# Designing a minibinder for a PTS system IIB subunit

The target is the lactose/cellobiose-specific IIB subunit of a PTS system from Atopobiaceae.

Target sequence: MKKIDLFCSAGMSTSMLANKMQEVADAHGIQVKVEAFSSTAIDFQVEHDTPDCILLGPQVRFSFDDVNAKYGAKIPVGVIESADYGNLNGERVLKMAISLIKRGSTA

Starting binder: GEEEEYSEEELEEIYFELLRRYPERLDEESRILAKLILEENGGKLDKKELKKAYEELDERFFEEFAELAKNGDEEAMYRFILEQFVITNLLEAQ

Here is the predicted structure of the unmutated complex.
Amino acid sequence: MKKIDLFCSAGMSTSMLANKMQEVADAHGIQVKVEAFSSTAIDFQVEHDTPDCILLGPQVRFSFDDVNAKYGAKIPVGVIESADYGNLNGERVLKMAISLIKRGSTA
Amino acid sequence: GEEEEYSEEELEEIYFELLRRYPERLDEESRILAKLILEENGGKLDKKELKKAYEELDERFFEEFAELAKNGDEEAMYRFILEQFVITNLLEAQ
């Protein structure tokens, strides 16, 4: 089972998007676990419950270079499109995450 | 007056409804405002201070958004979301 971690603003969790992604995965028999966290928890999550994919929300997209430099060699890092985030488009975001996992840590 | 307290889940629903309702406006306005701020400051801002400002806003975001929701001030709620995205755009430009 692959682990997909979403990291967004600390003040507003993104469990709704994670739940939408999980619903799509479950409906298609895709073996993933999608969870949302504050962007302040990236280091903790990687150290204590390492994900197979890191997705950054649009509010924290400025962190991509730092996160990718630190973890991108082993864990693919992506940025969620603002439109997909706002529309809670679980299907498009899940497809992006699966694509990143399949292409490896530097895709 | 006394306003209804919103659960965290309810506040998330309101937040995403505003994002969904105004996606093109939010994107356009936040980029325009970020550009104006950069121009007023000579095209460069202190990235470390911007990150600190972002983190401080983010830490208090839930409480301030909840307070605005209690008052039913949708325009103020939108502007608060806009502030977050303006800082995001400024940080990305650095």
């Amino acid at each position: 089972m692959k682990k997909i971690d979403l990291f967004c603003s600390a003040g507003m969790s993104t469990s709704m998007l994670a739940n939408k992604m999980q619903e799509v995965a479950d409906a298609h028999g895709i073996q993933v676990k999608v969870e949302a966290f504050s962007s302040t928890a990236i280091d903790f999550q990687v150290e204590h419950d390492t994900p197979d994919c890191i997705l950054l929300g649009p509010q924290v997209r400025f962190s991509f270079d730092d996160v990718n430099a630190k973890y991108g060699a082993k864990i693919p890092v992506g940025v969620i499109e603002s439109a997909d985030y706002g529309n809670l488009n679980g299907e498009r975001v899940l497809k992006m995450a699966i694509s990143l996992i399949k292409r490896g840590s530097t895709a | 007056g006394e306003e209804e307290e919103y659960s965290e889940e309810e506040l998330e629903e309101i937040y995403f409804e505003l994002l969904r309702r105004y996606p093109e406006r939010l994107d356009e306005e936040s980029r325009i405002l970020a550009k104006l701020i950069l121009e007023e400051n000579g095209g460069k801002l202190d990235k470390k201070e911007l990150k600190k400002a972002y983190e401080e806003l983010d830490e208090r975001f839930f409480e301030e958004f909840a307070e605005l929701a209690k008052n039913g001030d949708e325009e103020a709620m939108y502007r608060f979301i806009l502030e977050q995205f303006v800082i995001t755009n400024l940080l990305e430009a650095q």

All structures and binding effects here are computed estimates, and none has been tested by experiment.

## Around the target's Ser9–Met12 loop

We begin with Asp58→Phe in the binder's second helix, which scores below the starting design. Asp58 rests against the target's Ser9 and Ala10 and hydrogen-bonds to the backbone of Ala10 and Gly11. A phenyl ring cannot accept those bonds, which may be why this candidate cannot be placed reliably on the target.

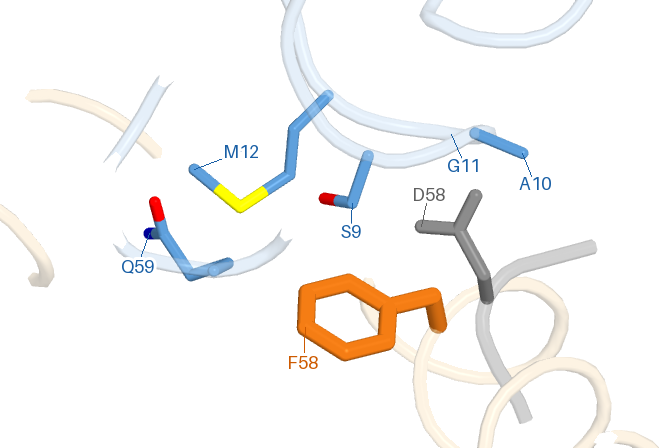
Asp58→Phe beside the target's Ser9, Ala10 and Gly11, with the old side chain in gray, the new one in orange and target residues in blue. Each close-up shows one of several predicted models, with close polar atoms joined by dashes; the text counts only contacts that most of the models share.

Next, Pro23→Val/Phe62→Lys is predicted to bind far more weakly than the start. In the starting binder, Pro23 makes no consistent contact and Phe62 only grazes the target's Gly11. The candidate has no dependable binding mode, and we cannot yet blame either substitution.

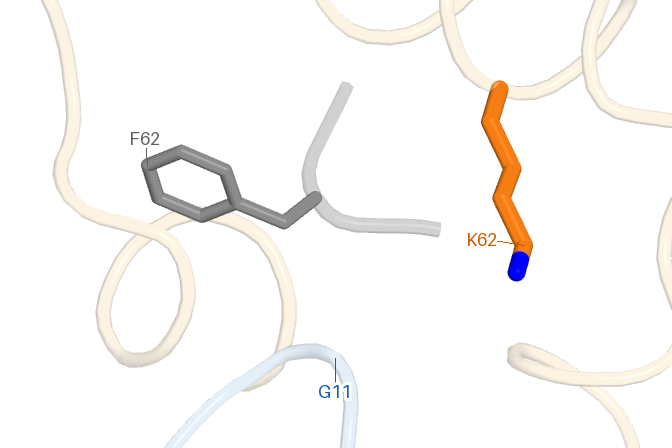
Phe62→Lys near the target's Gly11, with the candidate overlaid on the earlier design's pose.

Arg20→Gly, in the first helix, scores above the start and becomes the current lead. The arginine only brushes the target's Gly86, Asn87 and Leu88, and glycine stays faintly in touch with Gly86 and Asn87. Elsewhere, the binder's Pro23 gains contact with the target's Ala83 and its Asp27 hydrogen-bonds to Ser82, while its Glu12 loses a bond to Ser13. Removing a long side chain may let this end of the helix settle closer.

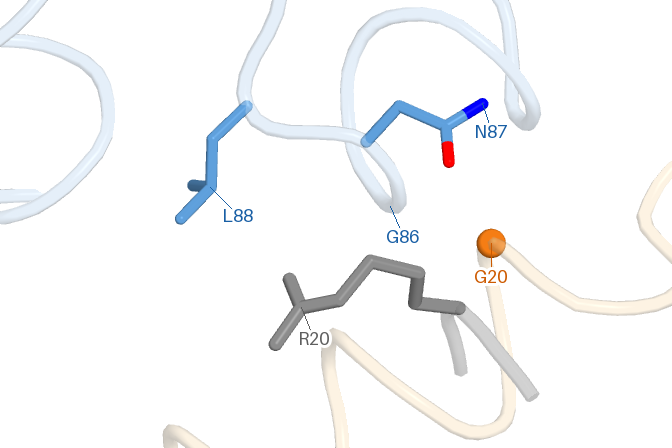
Arg20→Gly beside the target's Gly86, Asn87 and Leu88.

Now take Phe62→Lys alone: it is expected to be a much weaker binder. In the current lead, the binder's Phe62 lies against the target's Gly11 and Met12, and with lysine the modeled complex becomes uncertain. A charged side chain probably suits this nonpolar contact poorly, and could account for the earlier pair's result.

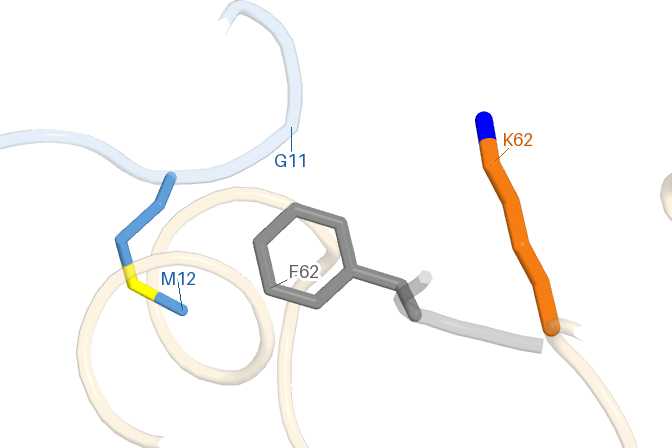
Phe62→Lys near the target's Gly11 and Met12, superimposed on the earlier design's pose.

## Around the target's Gln59

In the third helix, Phe85→Ile scores far below the current lead. The binder's ring covers the target's Pro58 and Gln59, whereas isoleucine leaves no convincing docked arrangement. Hydrophobicity alone seems insufficient, and the ring's reach and flat face may matter.

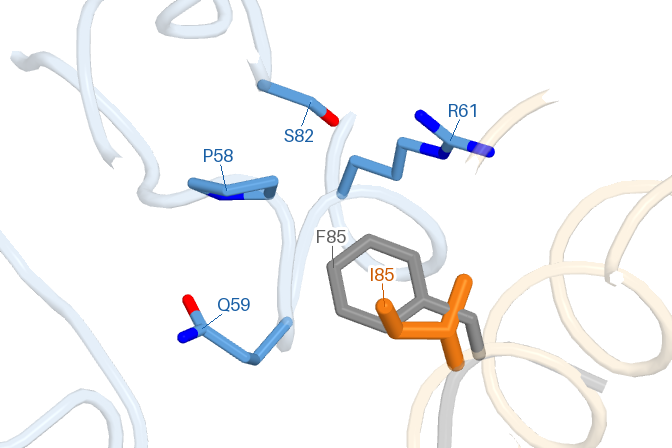
Phe85→Ile beside the target's Pro58, Gln59, Arg61 and Ser82.

Next door, Gln84→Val is predicted to bind worse. Both side chains touch the target's Gln59, but the binder's Phe62 loses contact with Gly11. The short, branched valine may shift how the helices sit.

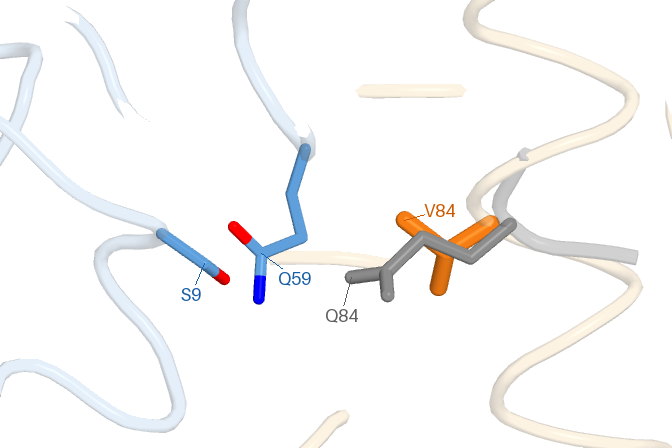
Gln84→Val with the target's Ser9 and Gln59.

Gln84→Glu also scores below the current lead, although it still meets the target's Gln59. The binder's Tyr54 gains contact with Gln59 and Val60, while its Asp58 picks up contact with Gly11 but loses its hydrogen bond and packing with Ser9. Together with the valine result, this suggests that the position prefers a long, neutral, polar side chain.

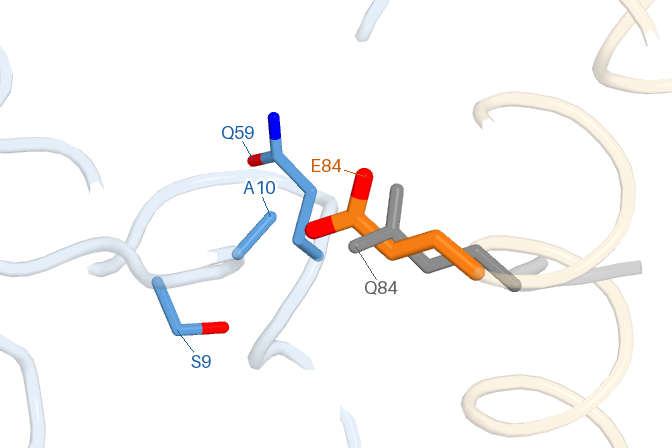
Gln84→Glu with the target's Ser9, Ala10 and Gln59.

With Tyr15→Phe, the design is predicted to bind much more weakly. The binder's Tyr15 leans on the target's Met12 and hydrogen-bonds to Gln59. Phenylalanine lacks only the hydroxyl, yet no reliable complex emerges, so that bond is probably an anchor.

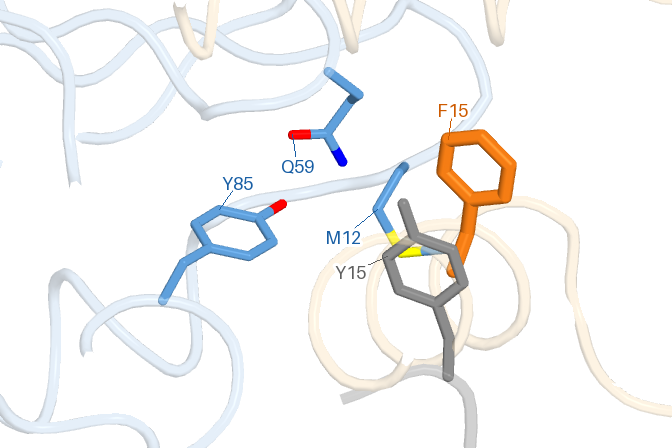
Tyr15→Phe near the target's Met12, Gln59 and Tyr85, laid over the earlier design's pose.

## The first helix and its neighbors

Adding hydroxyls, Phe16→Tyr/Phe85→Tyr gives a candidate expected to be a weaker binder. The binder's new Tyr16 keeps contact with the target's Met16, Tyr85 and Leu88, adds Gly86, and hydrogen-bonds to the Ser13 backbone. At binder position 85, however, firm contact with Pro58 and Gln59 fades to a light touch. That loss may outweigh the gains, though neither substitution is tested alone.

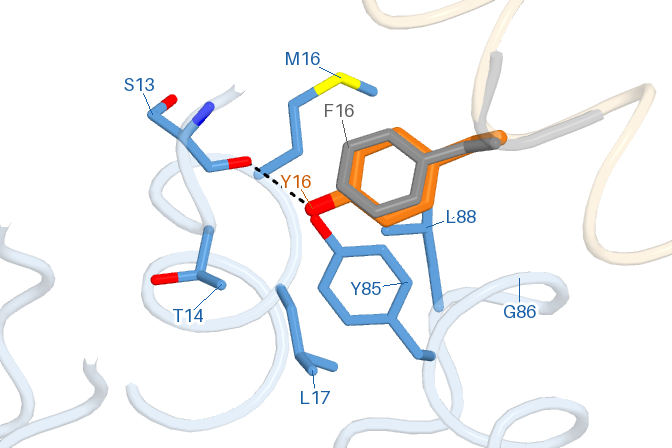
Phe16→Tyr among the target's Ser13, Met16, Tyr85, Gly86 and Leu88.

Leu11→Val/Pro23→Val is predicted to bind better and takes over as the current lead. Binder position 11 makes no lasting target contact either way, and Val23 sits against the target's Ser82 and Ala83 as proline now does. The binder's Glu12 loses contact with Met12, and its Phe85 with Pro58. The contacts do not explain the gain, and neither valine can take sole credit.

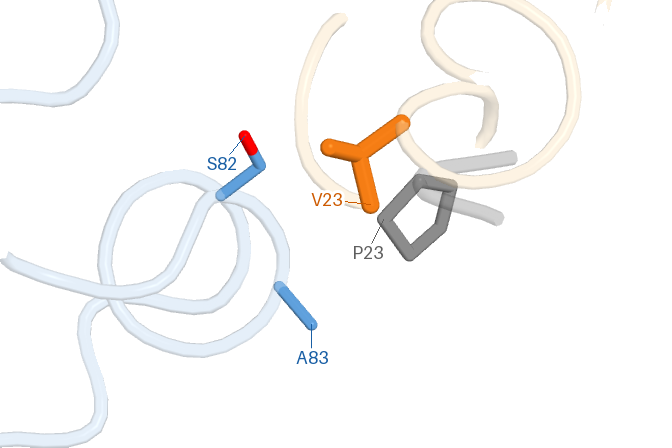
Pro23→Val beside the target's Ser82 and Ala83.

Back on the second helix, Phe62→Arg scores far below the current lead. The binder gives up a ring resting on the target's Met12, and its placement becomes uncertain. As with lysine, a flexible, charged side chain appears to be a poor partner for methionine.

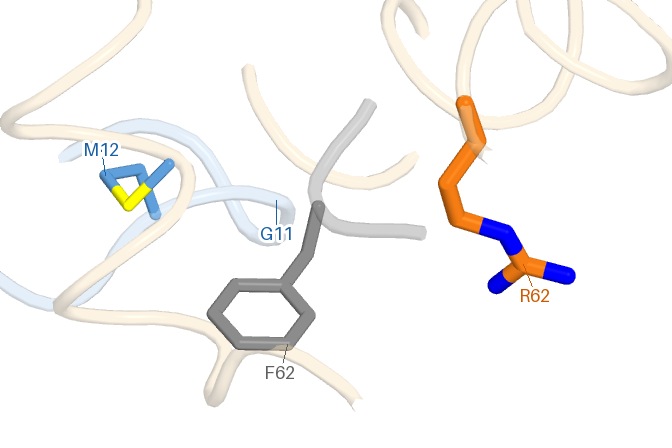
Phe62→Arg near the target's Gly11 and Met12, overlaid on the earlier design's pose.

Glu13→Leu is predicted to bind far worse. Leucine touches the target's Met16 just as glutamate does, so the local contact explains little. Farther away, the binder's Gln84 loses contact with Gln59, and its Arg31 comes close to the target's Arg61. A shifted fit that brings like charges together may be the cost.

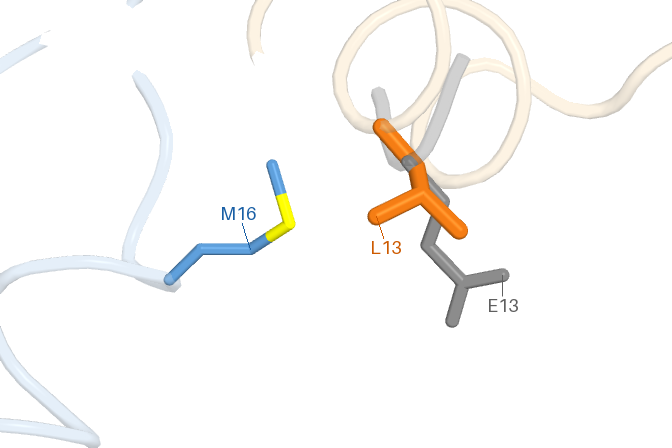
Glu13→Leu beside the target's Met16.

## Along the target's Pro58–Phe62 and Ser82–Gly86 stretches

Thr88→Val is predicted to bind more tightly, and we carry it forward. Threonine hydrogen-bonds to the backbone of the target's Gln59 and touches Gln59 and Arg61. Valine, similar in shape but nonpolar, gives up the bond, keeps that packing and adds the target's Phe62, while the binder's Phe85 regains Pro58. Here, nonpolar contact seems worth more than the hydroxyl.

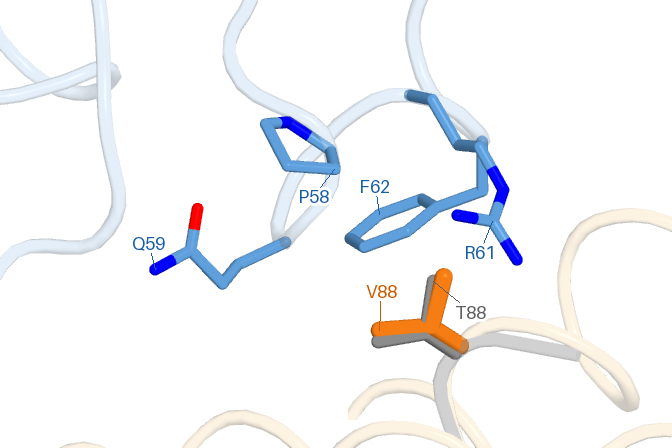
Thr88→Val among the target's Pro58, Gln59, Arg61 and Phe62.

Leu19→Phe is expected to be a stronger binder and becomes the current lead. Leucine contacts the target's Tyr85 and Gly86, and the larger ring reaches Ser82 as well. The binder's Tyr15 gains contact with the target's Tyr85, and its Phe85 with Arg61. Fuller packing plausibly offsets losing the bond from binder Asp27 to Ser82 and the contact of binder Phe65 with Met12.

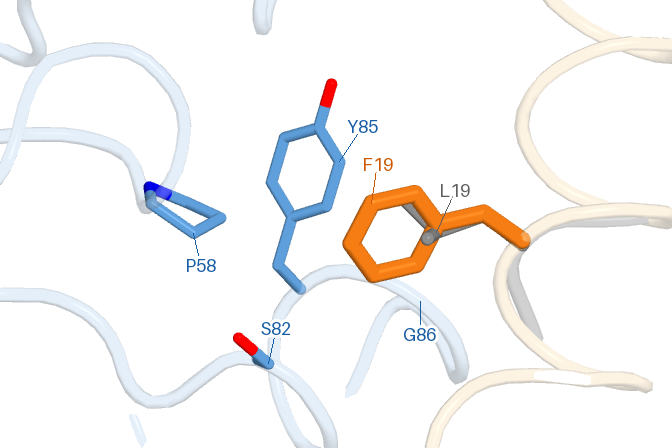
Leu19→Phe beside the target's Pro58, Ser82, Tyr85 and Gly86.

Returning to the binder's second helix, Phe62→Tyr scores below the current lead. Tyrosine hydrogen-bonds to the target's Gly11 backbone and lies against that residue, but leaves Met12. The binder's Phe61 also gains Gly11, while its Glu12 loses Met12 and its Tyr15 loses Tyr85. Every replacement tried here adds polarity, and the results suggest that a plain ring against the methionine serves better.

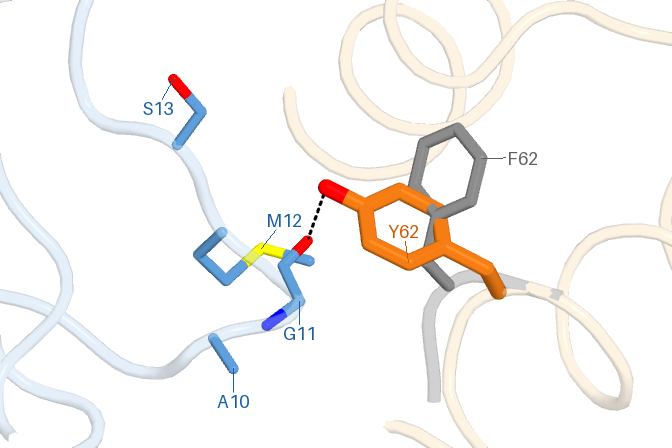
Phe62→Tyr beside the target's Ala10, Gly11, Met12 and Ser13.

Asn89→Tyr is predicted to bind more weakly. The binder's asparagine hydrogen-bonds to the target's Arg61, whereas tyrosine only skims it. The bulky ring probably cannot put its hydroxyl where the small amide makes that bond.

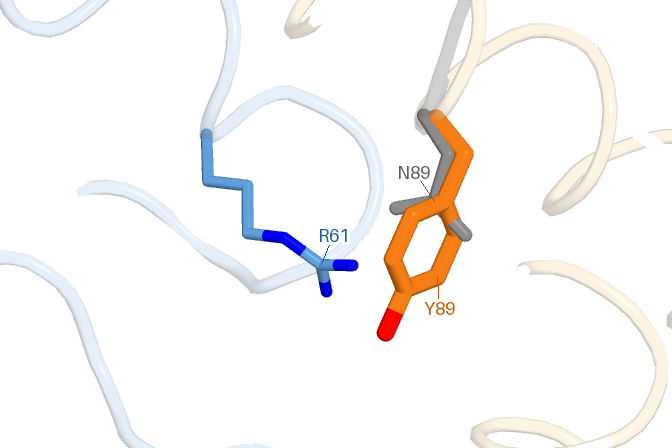
Asn89→Tyr beside the target's Arg61.

## What this target wants

The best design carries Leu11→Val/Leu19→Phe/Arg20→Gly/Pro23→Val/Thr88→Val. It is predicted to bind far better than the start, with a confidently modeled interface.

Final binder: GEEEEYSEEEVEEIYFELFGRYVERLDEESRILAKLILEENGGKLDKKELKKAYEELDERFFEEFAELAKNGDEEAMYRFILEQFVIVNLLEAQ

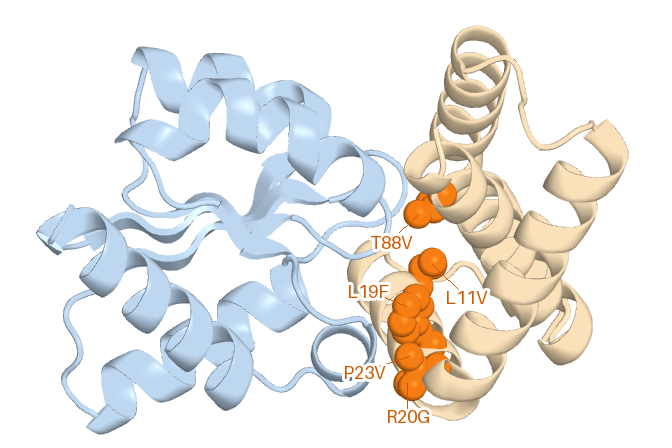
The final complex, with the target in pale blue, the binder in pale orange and side chains that differ from the start as orange spheres.

The predictions favor a broad aromatic surface on the binder: Tyr15, Phe61 and Phe62 against the target's Met12, Phe16 and Phe19 around its Tyr85, and Phe85 over its Pro58 and Gln59. They also favor nonpolar Val88 beside the target's Phe62 and glycine over arginine at binder position 20. The valines at 11 and 23 are supported only as a pair.

Around that surface, the models favor keeping specific polar partners: binder Asp58 for the Ala10–Gly11 backbone, Tyr15 and Gln84 for Gln59, and Asn89 for Arg61. The binder's Tyr54 bond to the Gln59 backbone and its Glu92 salt bridge to Arg61 also persist, though neither position is varied.

The predictions argue against charge or a hydroxyl at binder position 62, isoleucine at 85, leucine at 13, valine or glutamate at 84, and bulky rings at 58 or 89. On this target, a new hydrogen bond appears to be a poor trade when it costs good packing.